Student: The site we want to cover poses a mixed chemical problem: a greasy patch formed by helices, acidic side chains around it, and a loop that exposes its own backbone. One binder surface has to satisfy all three. The target is a NifU family protein from Trebonia, and the binder is a nanobody.
Target sequence: MQDIASMLAADGYNLAVEELGHRVALTVSPGPEACEDCLVPKDVFRGIAAHQLGIEGDLIDITYPADLPGYQGSTH
Starting nanobody: QVKLQESGGGLVQPGESLTLSCAVSVRISSFNATGWYRQAPGKQREMVASIFRRGGILYLDSVKGRFTVSRDNTKNTVKLQMNSLKPEDTAIYYCNAVLTSYGVSGQYWGQGTQVTVSS

Folding the sequences together gives this model.
Amino acid sequence: MQDIASMLAADGYNLAVEELGHRVALTVSPGPEACEDCLVPKDVFRGIAAHQLGIEGDLIDITYPADLPGYQGSTH
Amino acid sequence: QVKLQESGGGLVQPGESLTLSCAVSVRISSFNATGWYRQAPGKQREMVASIFRRGGILYLDSVKGRFTVSRDNTKNTVKLQMNSLKPEDTAIYYCNAVLTSYGVSGQYWGQGTQVTVSS
């Protein structure tokens, strides 16, 4: 997961990882330099994360910035 | 129309190197991600290496230190340098590009190029 966090940091995003039993929650939040239209679609991100974690994608919960309260960014 | 064309695959012996190249019909700097996936017989397709918009790079763990992905925005190409090839690297390698900008969303794939590392 650290490699994915580093990739997101280059685009200006923070990654929070929480393991909840057999499930994993990934939260992508914008930092001060976030690139509003740099993120890949959730489905693409899910596939990358699932492969790197070695678990089924439907066990991964993904929160993107547009899902967060008060988000003021592009919804591309 | 976005088109991706791979080249550089072939048959090699273990320890040898290959360079894959992907020609992209539009500016590659416009994509959210560009890179390479592979699929071996009987296995699921897996991401091998991807370059993201601001230059972040992800590699499959088993290829780290052996493979290098790069892009050339002037030539509109994405390359995969594959060193120290092993029989387990045998697969069809696909160029991939992801776009979610300008109201367009999609994943684009090349036709694939075969890489075979003999045992």

Tutor: Everything we say about structure or binding here is a computer prediction; no assay stands behind it. Residues are numbered sequentially along each chain. The target's greasy side chains include I4, M7, V40, V44 and I48; its acids include D3, D11, E33 and D37. In the starting model, the binder's F52, L58 and V98 cover the greasy part, R54 sits by D11, and K64 forms a salt bridge with D3. This start is our first baseline.

Student: Take R53Q/S105G, two changes in the binder's loops. Does the binder become less sticky toward the target?

Tutor: Yes, less sticky, by prediction, so the baseline stays. There, the binder's R53 packs against the target's C38, while S105 only grazes P41. The variant has no reliably modelled pose, so its new contacts are unknown. Perhaps losing arginine's positive charge hurts beside so many acids.

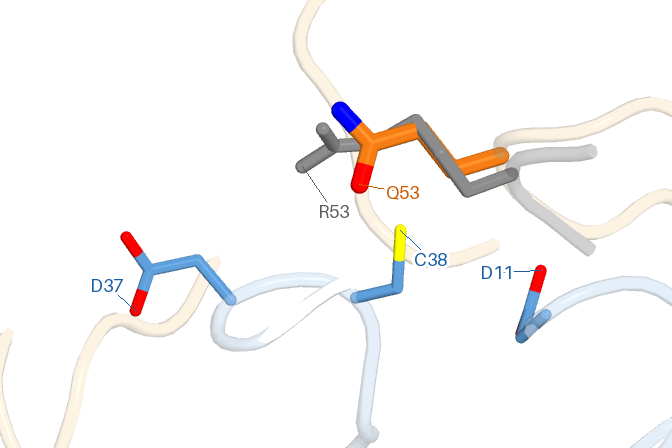
R53Q in close-up, with the old side chain gray, the new one orange, and the target's D11, D37 and C38 blue. Throughout, dashed lines are the polar contacts of just the one model drawn; the text goes by what most predictions agree on, which may be fewer bonds.

Student: Next is R54H/L58D, from the same baseline. Is binding to the target preserved?

Tutor: No, it's predicted to be greatly reduced, and the baseline stays. The binder's R54 packs on the target's A10, D11 and C35; its backbone hydrogen-bonds to D11, and its side chain to the backbone of E33. L58 packs on D3, I4 and M7. The model gives no trustworthy placement for either replacement. A likely problem is aspartate's negative charge, set among greasy residues and next to the acidic D3.

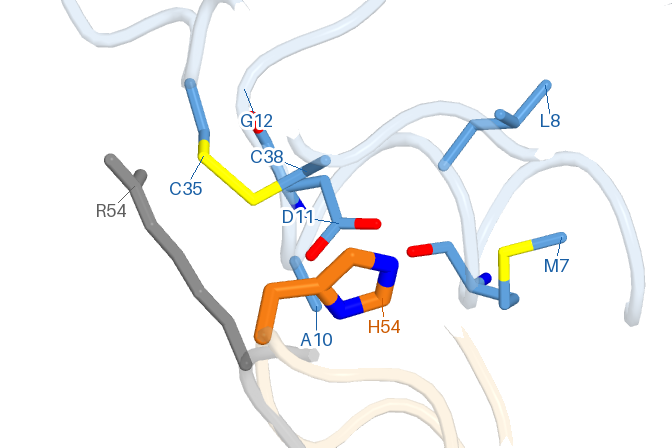
R54H, laid onto the earlier design's pose, near the target's M7, A10, D11, C35 and C38.

Student: Consider R53K/R54N/T100L/S101A. Is that a gain or a loss for binding, in your view?

Tutor: Seemingly a loss, and a large one in the predictions; the baseline stays. R53 and R54 make the contacts already described. The binder's T100 lightly touches the target's D37, L39, P41 and H76, and S101 has no steady contact. Where the new side chains settle is unclear. Asparagine at 54 is shorter and uncharged, so it may answer D11 poorly, but four changes came together and none can be blamed alone.

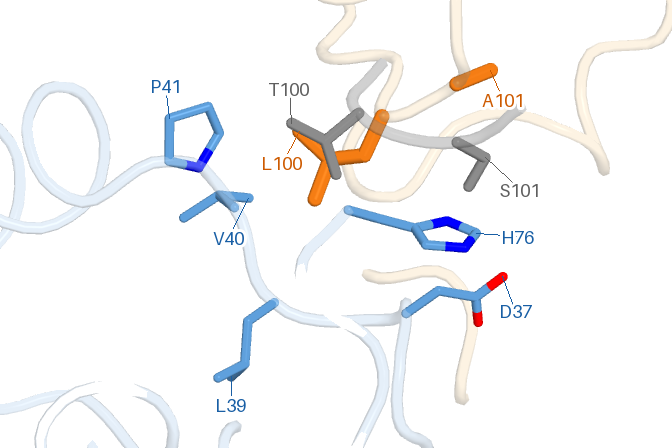
T100L and S101A, laid onto the earlier design's pose, near the target's D37, L39, V40, P41 and H76.

Student: With N32P/R53Y/L58S/S105D, does the binder become less sticky?

Tutor: Yes, much less sticky, as modelled, and the baseline stays. The binder's N32 side chain hydrogen-bonds to the backbone of the target's D37, C38 and L39, and packs on C38 and V40. Again the new contacts can't be read with confidence. Proline's side chain cannot make such hydrogen bonds, which may be part of the cost, alongside the three other changes.

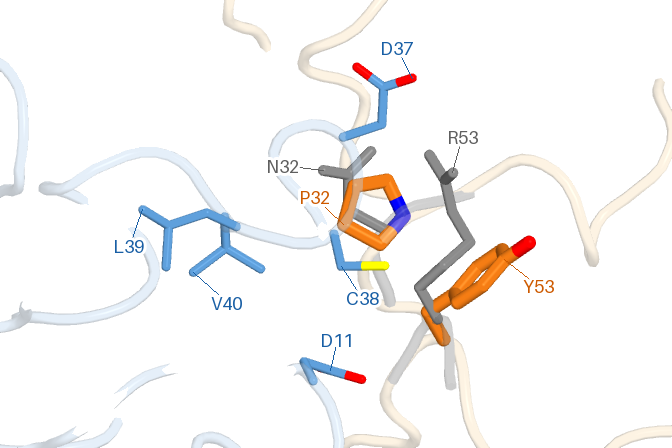
N32P and R53Y near the target's D11, D37, C38, L39 and V40.

Student: And F52D/R53Y/Y59W/V98T: is binding preserved?

Tutor: No, the prediction is a large drop, and the baseline stays. The binder's F52 packs on the target's M7, V40 and I48; V98 packs on V40, P41 and V44; Y59 only brushes Q52. The variant's pose is too uncertain to interpret. My inference is that a charged aspartate suits the greasy patch badly, though its share of the loss isn't isolated.

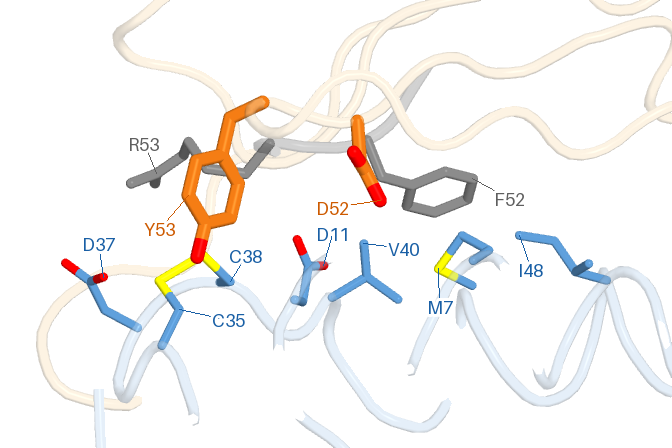
F52D and R53Y, laid onto the earlier design's pose, near the target's M7, D11, D37, C38, V40 and I48.

Student: Now two neighbors in the first loop, N32Q/A33M. A gain or a loss?

Tutor: Seemingly a gain, so the predictions make this the new baseline. Q32 keeps a side-chain hydrogen bond to the backbone of the target's D37 and packs on C38, L39 and V40, though N32's bonds to C38 and L39 are gone. A33 barely met V40; M33 packs on both V40 and V44. Elsewhere, the binder's Q107 loses its packing on V44. Methionine's longer greasy chain probably suits this patch, but the two changes weren't separated.

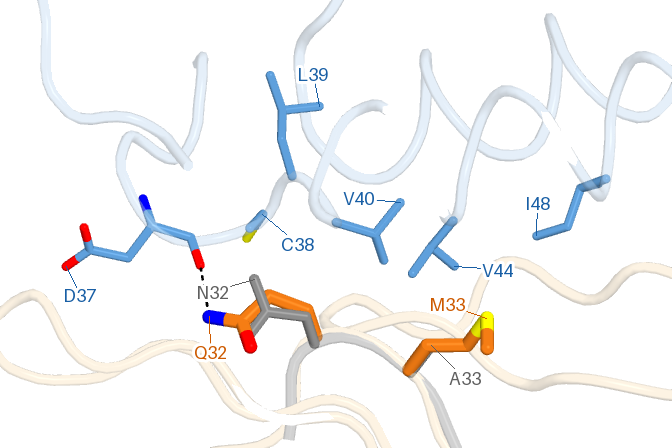
N32Q and A33M near the target's D37, C38, L39, V40, V44 and I48.

Student: From that baseline, try F52L/R54G/V98T/S105Q. Does the binder become less sticky?

Tutor: Yes, far less sticky, the model predicts, so the baseline remains the Q32/M33 design. L52 still packs on the target's M7 but exchanges V40 for D11. G54 keeps its backbone hydrogen bond to D11, yet loses the packing on A10, D11 and C35 and the side-chain bond to E33's backbone. T98 still packs on P41 and V44, and Q105 loses a faint touch on P41. Glycine has no side chain to reach with, a plausible part of the loss.

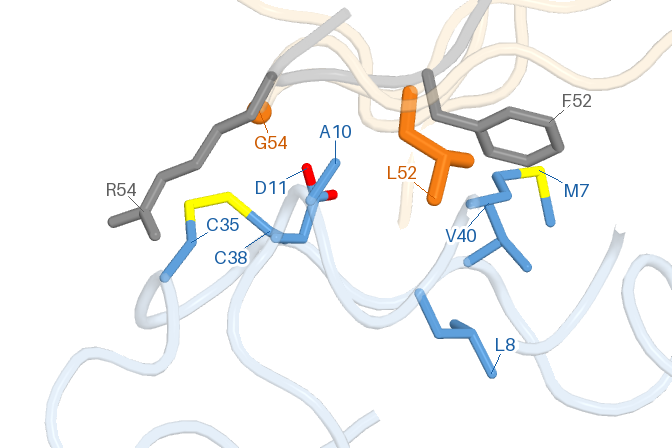
F52L and R54G near the target's M7, A10, D11, C35, C38 and V40.

Student: A milder pair, F52Y/S105T. Is binding preserved?

Tutor: No, it's predicted to be greatly reduced, and the baseline stays. That is puzzling locally: Y52 packs on the target's M7 and V40 and adds I48, while T105 now packs on P41. However, the binder's M33 loses its packing on V40 and V44. That may contribute, but the contacts don't fully explain so large a fall.

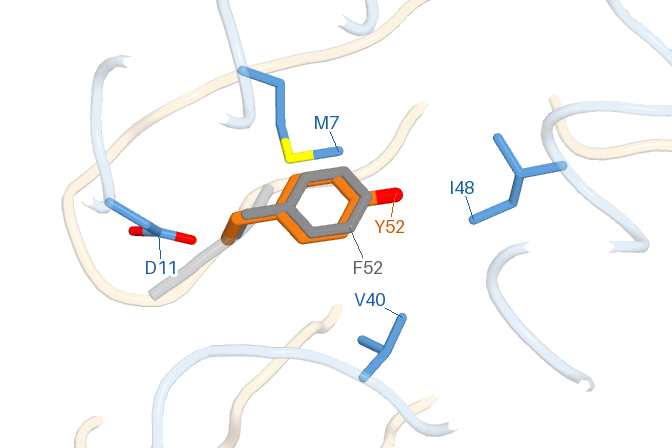
F52Y near the target's M7, D11, V40 and I48.

Student: What about R53K/L58I, a gain or a loss?

Tutor: Seemingly neither; the predictions call it a wash, and the baseline is kept. R53 had a side-chain hydrogen bond to the backbone of the target's D37; K53 has a salt bridge with D37 instead, and still packs on C38. I58 packs on D3, I4 and M7, just as L58 did. Both changes preserve the basic character, positive at 53 and greasy at 58, which probably explains the tolerance.

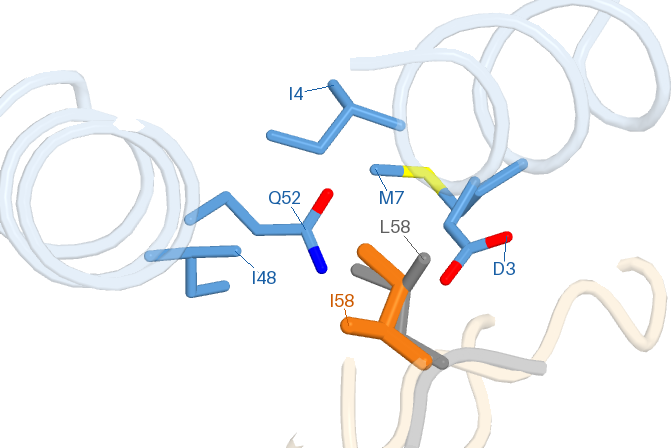
L58I near the target's D3, I4, M7, I48 and Q52.

Student: With L99I/Q107E, does the binder become less sticky?

Tutor: No, about equally sticky, by prediction, and the baseline doesn't change. Residue 99 has no steady target contact before or after, and residue 107 only skims the target's V44 either way. With so little contact at stake, a flat result is unsurprising.

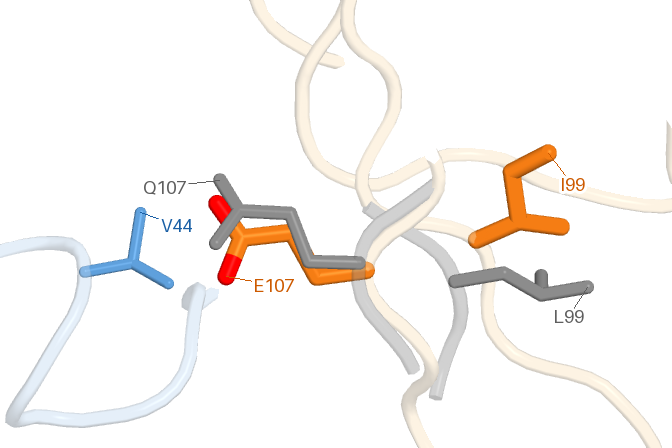
Q107E and L99I near the target's V44.

Student: Then I57T/Y59I/V98I/V104D. Is binding preserved?

Tutor: Preserved and improved, according to the model, so all four changes join the baseline. I98 packs on the target's V40 as well as P41 and V44, which V98 already reached. T57 now brushes M7, I59 gives up a light touch on Q52, and D104, like V104, has no steady contact. The binder's T100 also gains packing on P41. Isoleucine's extra bulk may help at 98, but the set wasn't split.

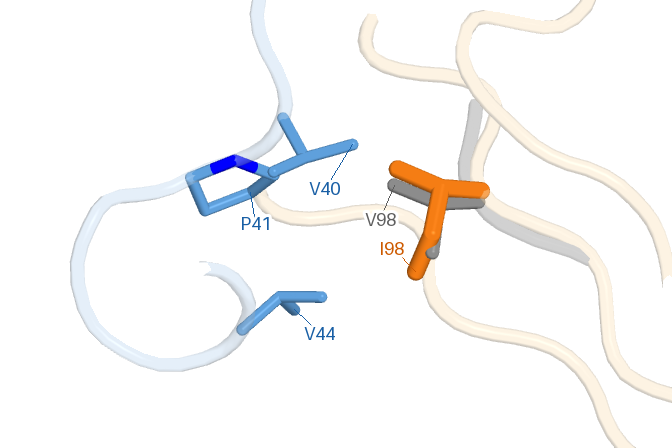
V98I near the target's V40, P41 and V44.

Student: On this new baseline, is F52Y/R54K a gain or a loss?

Tutor: Seemingly a loss, by prediction, and the baseline stays. Y52 keeps the target's M7 and V40 but loses I48. K54 packs on A10, D11 and C35, adds C38, and keeps the backbone hydrogen bond to D11; what disappears is the side-chain bond to E33's backbone. So positive charge alone may not replace arginine, though tyrosine could equally be responsible.

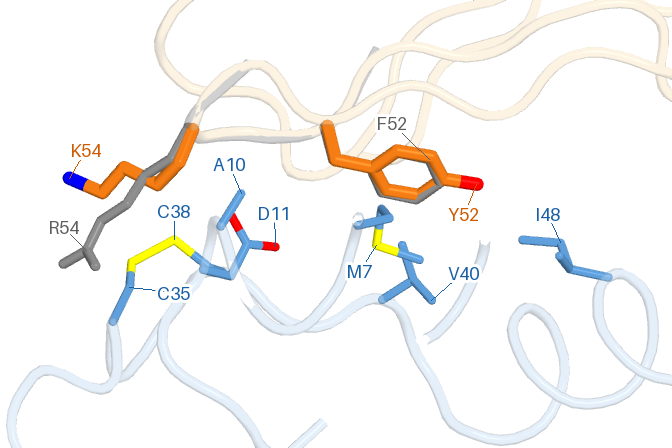
R54K and F52Y near the target's M7, A10, D11, C35, C38, V40 and I48.

Student: With F52I/G56R/L58V/I98F, does the binder become less sticky?

Tutor: Yes, much less sticky, as predicted, so the baseline stands. Its F52, L58 and I98 all pack on greasy target residues, while G56 just grazes M7 and A10. No dependable pose emerges for the variant. Greasiness alone may not be enough, since these swaps also alter size and shape, but nothing here singles out one change.

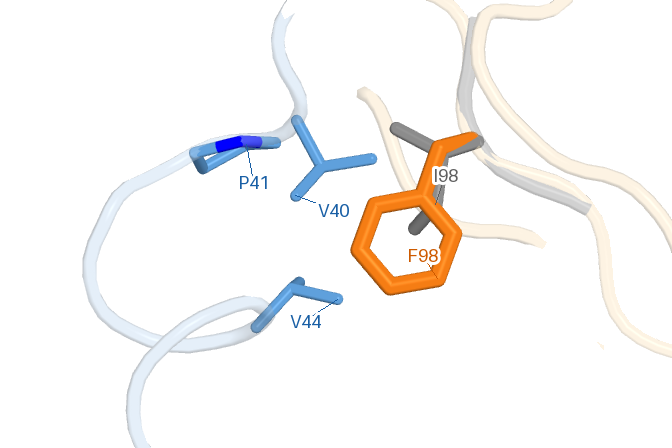
I98F, laid onto the earlier design's pose, near the target's V40, P41 and V44.

Student: F52Y returns, now as F52Y/R53K. Is binding preserved?

Tutor: No, it's reduced in the predictions, and the baseline stays. Y52 again loses packing on the target's I48. K53 keeps the salt bridge with D37 and the packing on C38, but not the side-chain bond to D37's backbone. Since R53K was tolerated beside L58I on an earlier baseline, suspicion leans toward tyrosine, whose polar hydroxyl may fit a greasy patch less well. That isn't proof.

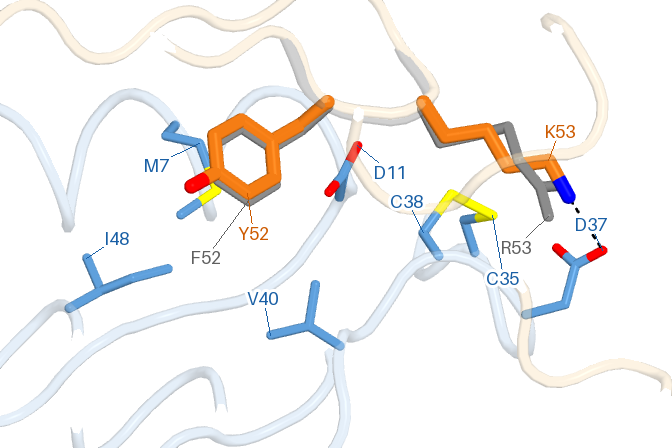
F52Y and R53K near the target's M7, D11, C35, D37, C38, V40 and I48.

Student: And a larger ring, F52W/R53K: gain or loss?

Tutor: Seemingly a loss, the model says, and the baseline stays. W52 still packs on the target's M7, V40 and I48. K53 keeps its salt bridge with D37 and packs on D37 and C38, again without the bond to D37's backbone. Tryptophan's extra bulk may be unwelcome, but the contacts don't settle it.

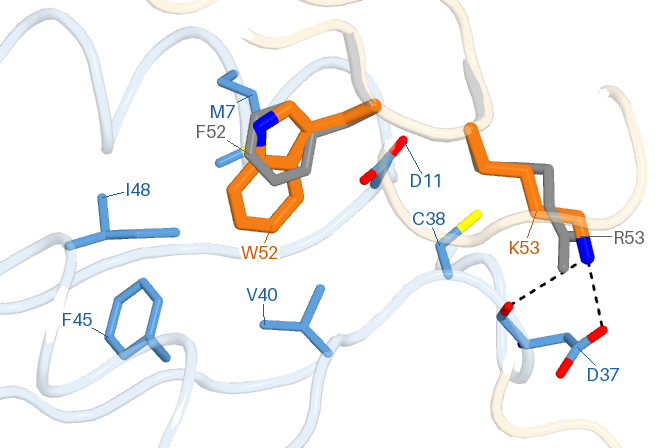
F52W and R53K near the target's M7, D11, D37, C38, V40 and I48.

Student: Try F31S/Y102G, which removes two aromatic rings. Does the binder become less sticky?

Tutor: No, it becomes stickier, in the predictions, and both changes enter the baseline. Neither position has a steady target contact before or after. Q32 gains a side-chain hydrogen bond to the backbone of the target's L39, while T100 loses its packing on P41. These small shifts don't really explain the gain.

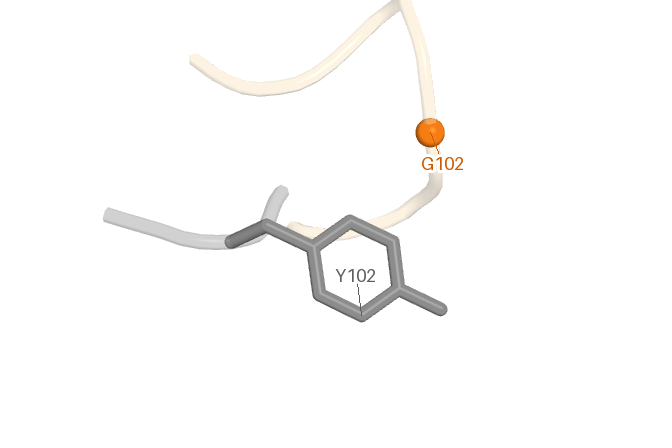
Y102G, with the old binder laid onto the new pose and no target residue close enough to be drawn.

Student: From there, R54F/G56Q/I98V/T100N. Is binding preserved?

Tutor: No, it's predicted to be reduced, so the baseline holds. F54 packs on the target's D11, C35 and C38, but loses A10 and both hydrogen bonds, to D11 and to E33's backbone. Q56 now packs on M7 and A10. V98 loses V40, as does F52, and N100 merely grazes D37, as T100 did. Phenylalanine has no charge to offer the acids, a likely but unisolated cost.

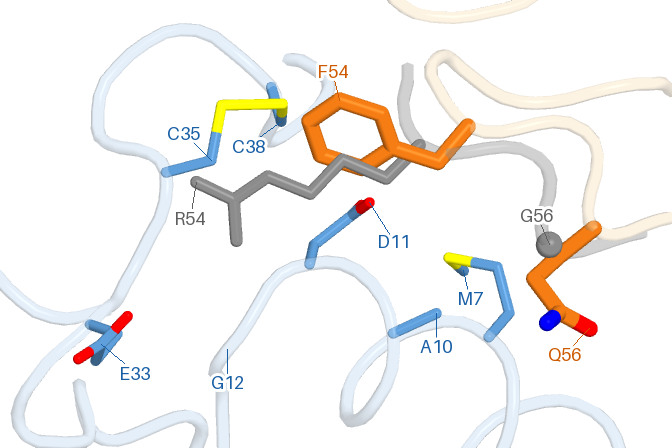
R54F and G56Q near the target's M7, A10, D11, E33, C35 and C38.

Student: So which design ends up best?

Tutor: The one from F31S/Y102G, which also carries N32Q/A33M and I57T/Y59I/V98I/V104D. It is predicted to bind far better than the start, with a confidently modelled interface.
Final nanobody: QVKLQESGGGLVQPGESLTLSCAVSVRISSSQMTGWYRQAPGKQREMVASIFRRGGTLILDSVKGRFTVSRDNTKNTVKLQMNSLKPEDTAIYYCNAILTSGGDSGQYWGQGTQVTVSS

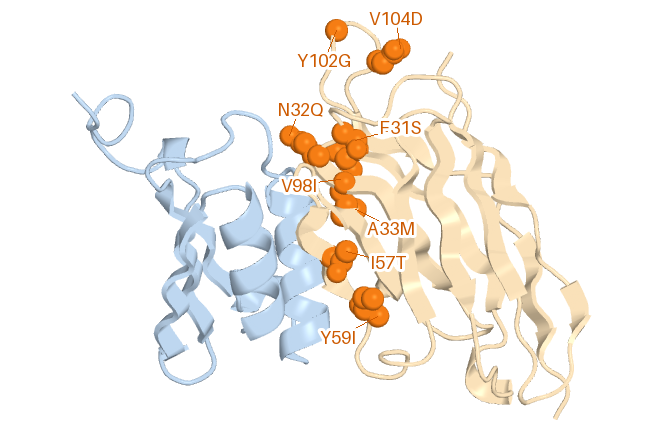
The whole final complex, with the target pale blue, the binder pale orange, and the side chains that differ from the start as orange spheres.

Student: What does this target want from a binder?

Tutor: The predictions favor a greasy center with positive charge beside it. At 52 they favor phenylalanine: aspartate, leucine, isoleucine, tyrosine and tryptophan all appeared in losing variants, though always with other changes. At 58, keep leucine or perhaps isoleucine, facing the target's I4 and M7; aspartate, serine and valine came only with losses. At 98, valine or isoleucine serves V40, P41 and V44, with isoleucine in the best design.

At 54, arginine is favored beside D11 and E33. Histidine, asparagine, glycine, lysine and phenylalanine all came with losses, again never alone. At 53, a positive charge suits D37, and lysine can be tolerated. At 32, a side chain that hydrogen-bonds to the exposed loop backbone looks useful, with greasy M33 beside it on V40. K64's salt bridge with D3 and E46's hydrogen bond to H51 look worth keeping, but neither residue was varied.

Avoid negative charge in the greasy center or near the target's acids. And don't ignore positions without contacts: F31S/Y102G is a predicted gain that the interface alone can't explain.